# Minibinder variants against an HTH iclR-type domain-containing protein

The target is an HTH iclR-type domain-containing protein from Alphaproteobacteria.

Target sequence: MPIAVDEDQASAKSRIAAIRLALWTLRCMNNWRQNVGDYDSAMILIAVIAITAEKLTRQDVESELQTLDAAFPPERLTRCNISSIAAGTGLNRETTRRKVNALAAAGYLVRTADGGVEFAPGLLQAPSTLELVRTQLDGMARGANELIRDGILRLR

Starting binder sequence: SAREARLAELKKERDALMEELRKAVERLAAKLQNEEMRENLLALYQALKERAEELSTSGDIEKNELHVNGIKNQIKTTQEDEAKVEAEIRANQ

All structures and binding changes described here are computed predictions, and none has been confirmed by measurement.

## Leu66Ile

The starting binder is the first working design. Its Leu66, in helix 3, rests against target Ala106, Gly107 and Tyr108. Set against that design, the Leu66Ile variant is indistinguishable in predicted binding, so leucine stays. Isoleucine keeps Gly107 and Tyr108 and trades Ala106 for Leu123, suggesting that either hydrophobic shape can cover this patch.

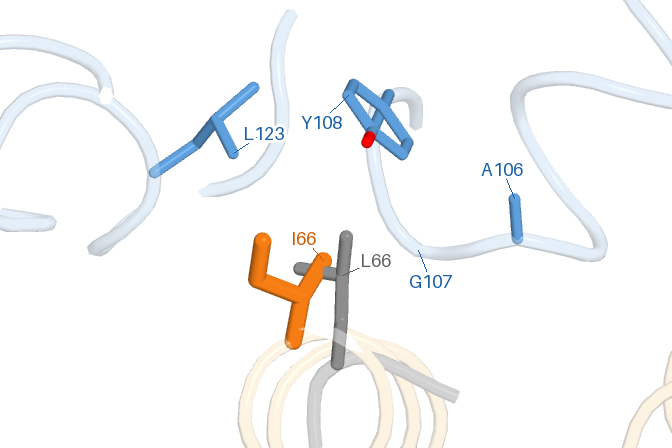
Leu66Ile beside target Ala106, Gly107, Tyr108 and Leu123, with the old side chain gray, the new one orange and target residues blue. These views use one predicted model apiece and draw its polar contacts as dashes; only those that persist from model to model count as bonds in the text.

## Ala47Asn

Binder Ala47, in helix 2, sits against target Asn101. The Ala47Asn replacement underperforms the working design in predicted binding. Asparagine only grazes target Asn101 and Ala105, and binder Leu44 also loses Asn101. A larger, polar group probably fits poorly where a methyl group allowed close approach.

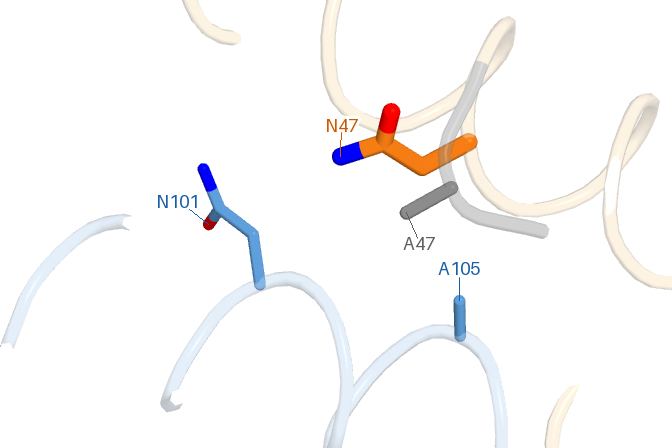
Ala47Asn with target Asn101 and Ala105.

## Leu48Arg

Binder Leu48, in helix 2, contacts target Ala105. With Leu48Arg in place, predicted binding falls sharply. No reliable pose emerges, so the new contacts are unknown. One plausible cause is the cost of burying a charge against a nonpolar alanine surface.

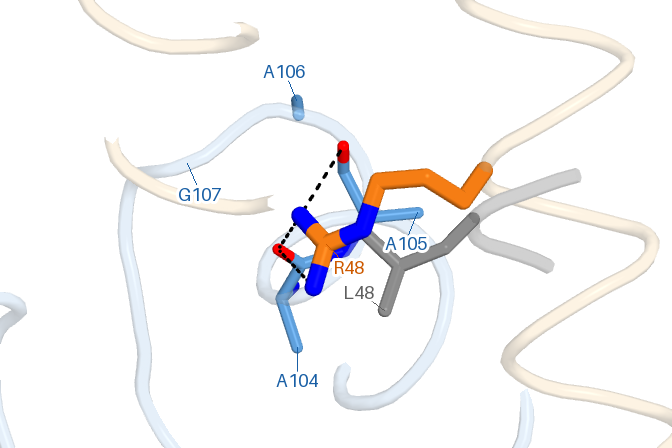
Leu48Arg with target Ala104, Ala105, Ala106 and Gly107.

## Asn73Tyr

Binder Asn73, in helix 3, lies against target Val110 and Pro121. Under Asn73Tyr, computed affinity moves steeply downward. Tyrosine keeps both contacts and adds a hydrogen bond to target Glu118, but binder Ala47 loses target Asn101 and binder Leu66 shifts from Tyr108 to Leu123. The bulky ring may displace the binder enough to outweigh its local gain.

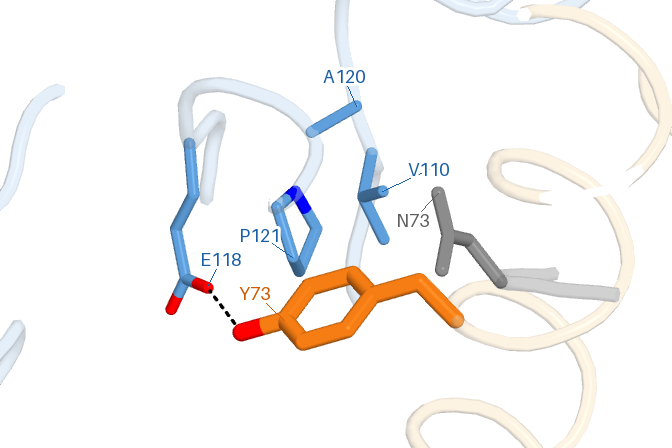
Asn73Tyr with target Val110, Glu118, Ala120 and Pro121.

## Asp81Asn

Binder Asp81, in helix 3, touches target Thr112 and Ala113 and hydrogen-bonds to the Ala113 backbone. The Asp81Asn variant is predicted to be a weaker binder than the working design. Asparagine retains only the packing against Ala113, while binder Gln74 loses its bond to the target Arg111 backbone. The amide seems a poor substitute here, although the contacts do not establish why.

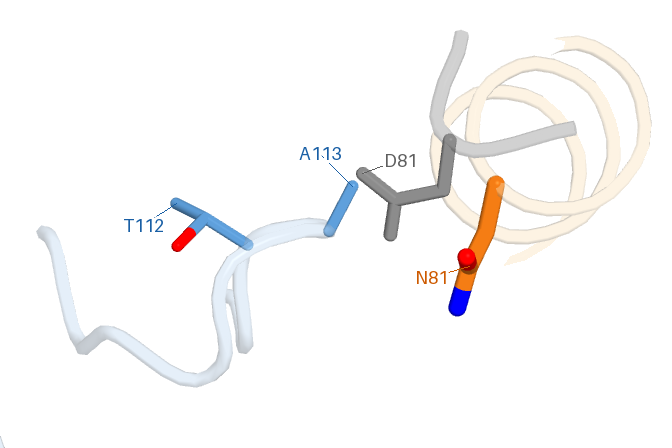
Asp81Asn with target Thr112 and Ala113.

## Glu62Met

Binder Glu62, in helix 3, hydrogen-bonds to target Ser128. Here Glu62Met keeps predicted binding steady, and the working design is unchanged. Methionine makes no lasting target contact, so the original bond probably contributes little, as is common when water can compete for both partners.

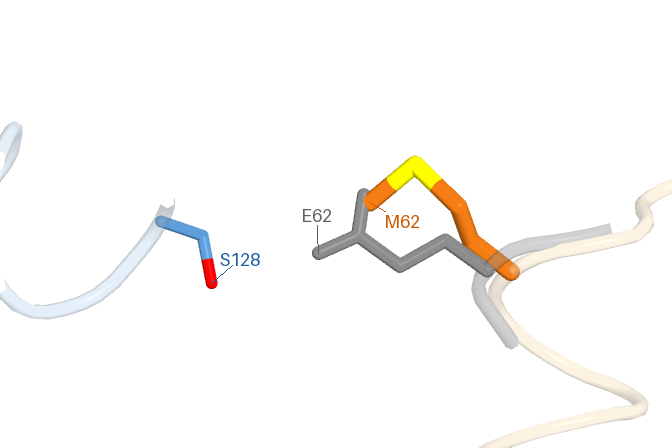
Glu62Met with target Ser128.

## Leu44Ala

Binder Leu44, in helix 2, packs against target Asn101 and Arg111. Compared with the working design, Leu44Ala is far inferior in modelled binding. Alanine scarcely reaches Asn101, and binder Leu66 and Asp81 lose target Tyr108 and Thr112, respectively. Leucine likely fills the space between the target's helix and strand, helping to seat the whole binder.

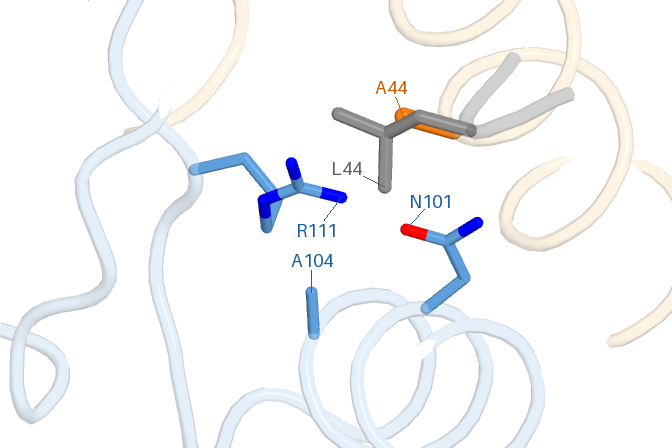
Leu44Ala with target Asn101, Ala104 and Arg111.

## Asn73His

Asn73His returns to the binder asparagine that meets target Val110 and Pro121. This variant trails the working design in predicted binding. Histidine contacts Pro121 and hydrogen-bonds to its backbone, but gives up Val110. Both rings tried here add a hydrogen bond yet fare worse, the larger one more so, which suggests limited room.

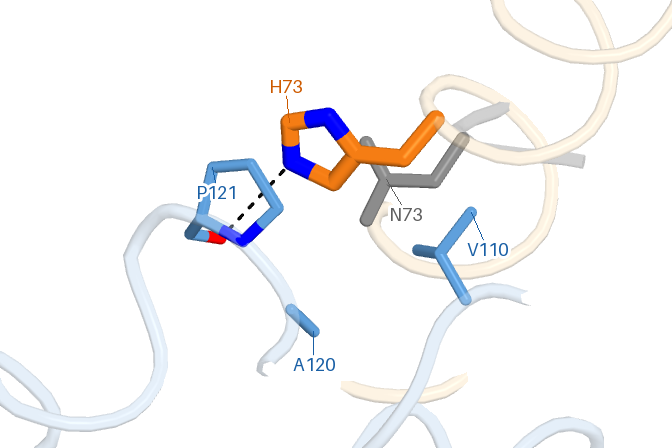
Asn73His with target Val110, Ala120 and Pro121.

## Lys12Ala

Binder Lys12, in helix 1, has no persistent contact with the target. With Lys12Ala in place, predicted binding stays level, and lysine is retained. Alanine makes no lasting contact either, consistent with a position outside the interface.

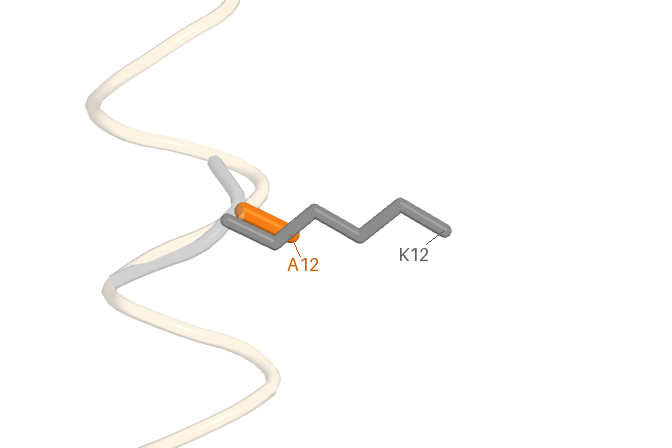
Lys12Ala, with no target residue near enough to be drawn.

## Asp81Leu

Asp81Leu replaces the binder aspartate that contacts target Thr112 and bonds to the Ala113 backbone. Computed affinity hardly moves, so aspartate remains. Leucine only brushes Ala113, which binder Thr77 now contacts, and binder Gln74 again loses its backbone bond. Evidently neither the charge nor the hydrogen bond at position 81 is essential. The contacts leave unexplained why leucine is tolerated when asparagine is not.

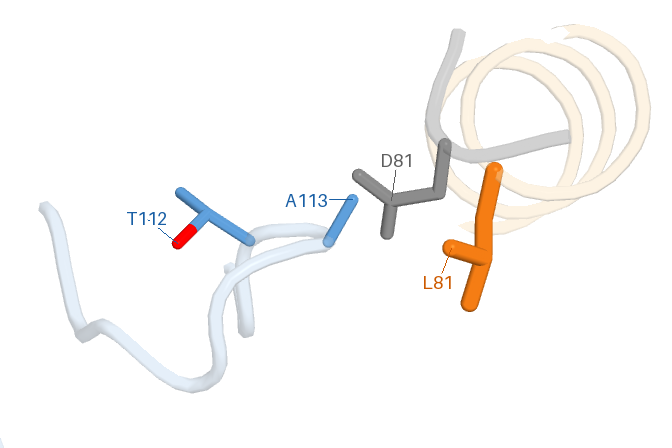
Asp81Leu with target Thr112 and Ala113.

## Arg51Val

Binder Arg51, in helix 2, leans on target Ala105. The Arg51Val variant is expected to bind more weakly than the working design. Valine still touches Ala105, but binder Leu44 and Ala47 both lose target Asn101. Its short, branched side chain is less favorable in a helix and may alter how helix 2 sits.

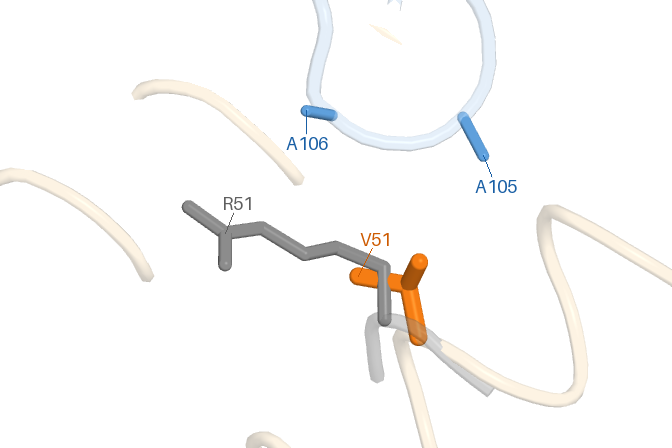
Arg51Val with target Ala105 and Ala106.

## Gln74Ile

Binder Gln74, in helix 3, contacts target Val110 and hydrogen-bonds to the Arg111 backbone. Here Gln74Ile lowers predicted binding greatly. Isoleucine makes only a glancing contact with target Ala104, and binder Thr77 and Asp81 both lose target Thr112. Glutamine's reach and amide probably suit the exposed strand backbone. Since Asp81Leu loses the same bond without penalty, lost packing likely matters too.

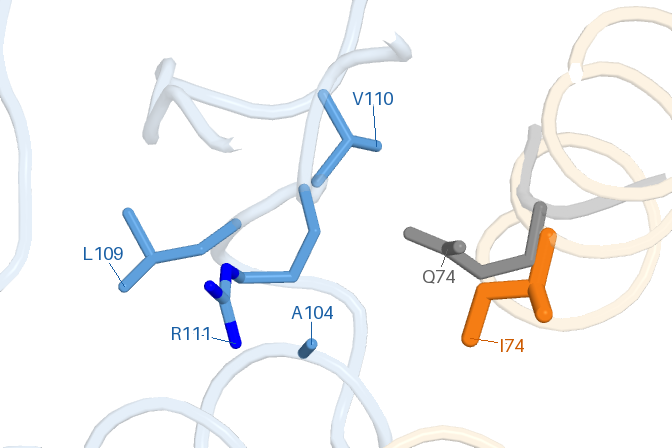
Gln74Ile with target Ala104, Leu109, Val110 and Arg111.

## Leu44Gln

Leu44Gln changes the binder leucine lying against target Asn101 and Arg111. Its predicted binding is inferior to that of the working design. Glutamine lightly touches target Asn101, Ala104, Ala105 and Arg111 without packing firmly. The loss is smaller than with alanine, suggesting that bulk helps but hydrophobic bulk serves best.

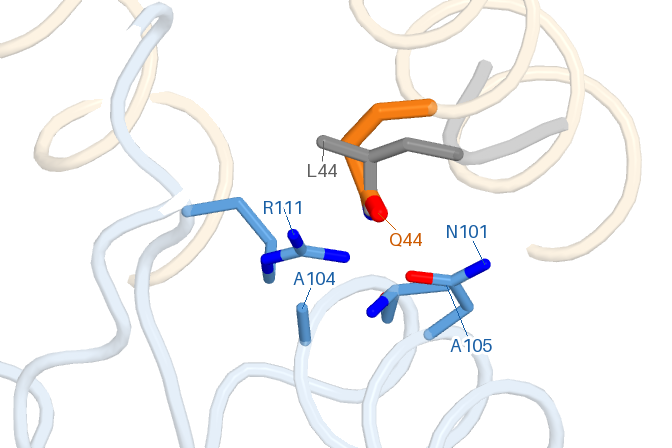
Leu44Gln with target Asn101, Ala104, Ala105 and Arg111.

## Ala43Glu

Binder Ala43, in helix 2, makes only faint contact with target Arg97 and Asn101. The Ala43Glu variant outperforms the working design in predicted binding and takes its place. Glutamate forms a salt bridge with Arg97. The gain probably comes from reaching a positive charge that alanine could not engage, while leaving the other contacts intact.

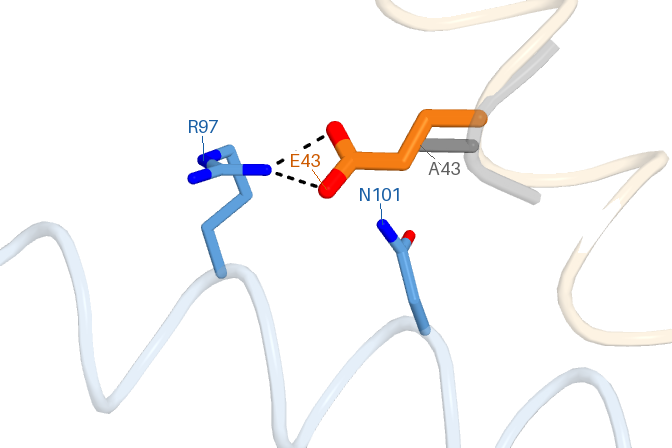
Ala43Glu with target Arg97 and Asn101.

## Leu48Phe

In the working design, now carrying Glu43, binder Leu48 rests on target Ala105. With Leu48Phe in place, predicted binding rises, and the replacement is kept. Phenylalanine covers target Ala104 as well as Ala105. Binder Arg51 gains contact with target Ala106, and binder His67 bonds to the Ala105 backbone. A broad nonpolar ring likely suits these small alanines, in keeping with the poor result for charged arginine.

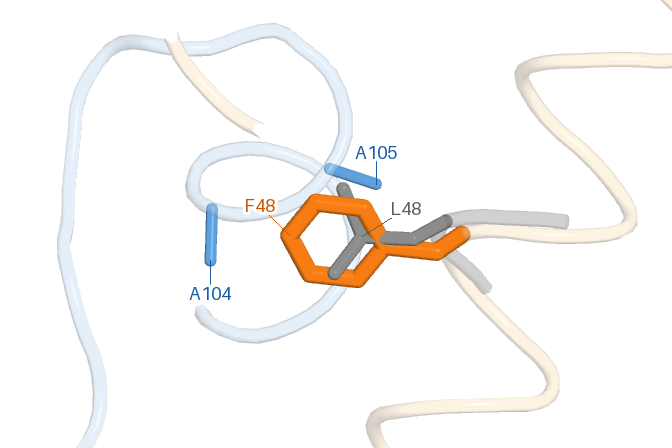
Leu48Phe with target Ala104 and Ala105.

## The final design

The best design combines Ala43Glu and Leu48Phe. It is predicted to bind far better than the starting binder, and its interface is modelled with confidence.

Final binder sequence: SAREARLAELKKERDALMEELRKAVERLAAKLQNEEMRENLLELYQAFKERAEELSTSGDIEKNELHVNGIKNQIKTTQEDEAKVEAEIRANQ

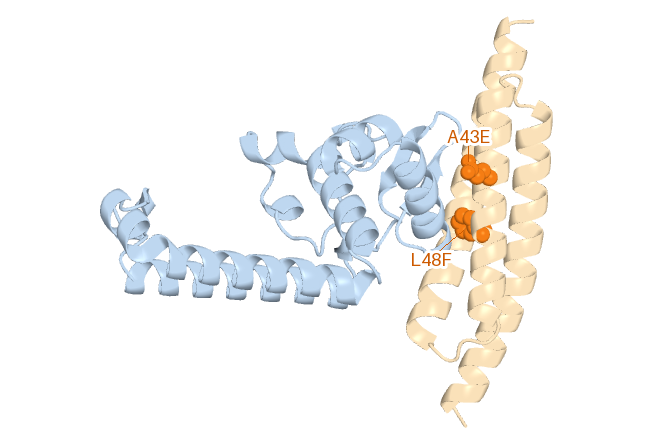
The whole final complex, with the target pale blue, the binder pale orange and side chains that differ from the start as orange spheres.

## What the predictions favor for this target

Binder helix 2 engages the target helix running from Arg97 to Ala106. The predictions favor hydrophobic side chains at its center: leucine at binder position 44, against target Asn101 and Arg111, and phenylalanine at 48, over Ala104 and Ala105. They also favor a small alanine at 47, arginine over valine at 51, and glutamate at 43 to pair with target Arg97. That glutamate also lies near the like-charged target Glu94, which may limit the benefit of further negative charge.

Binder helix 3 follows the target's strand and adjoining loops. Glutamine is favored at binder position 74, facing the Arg111 backbone, and compact asparagine at 73, beside Pro121. Thr77 contacts target Thr112 but is untested. Position 66 accepts leucine or isoleucine, position 81 accepts aspartate or leucine, and the replacements at 12 and 62 make little difference.

The largest predicted losses come from arginine at binder position 48, alanine at 44, tyrosine at 73 and isoleucine at 74. Glutamine at 44, asparagine at 47 or 81, valine at 51 and histidine at 73 are also disfavored. Across these variants, an added hydrogen bond does not by itself improve predicted binding, and both gains come from extending the contacts of helix 2 while preserving the surrounding packing.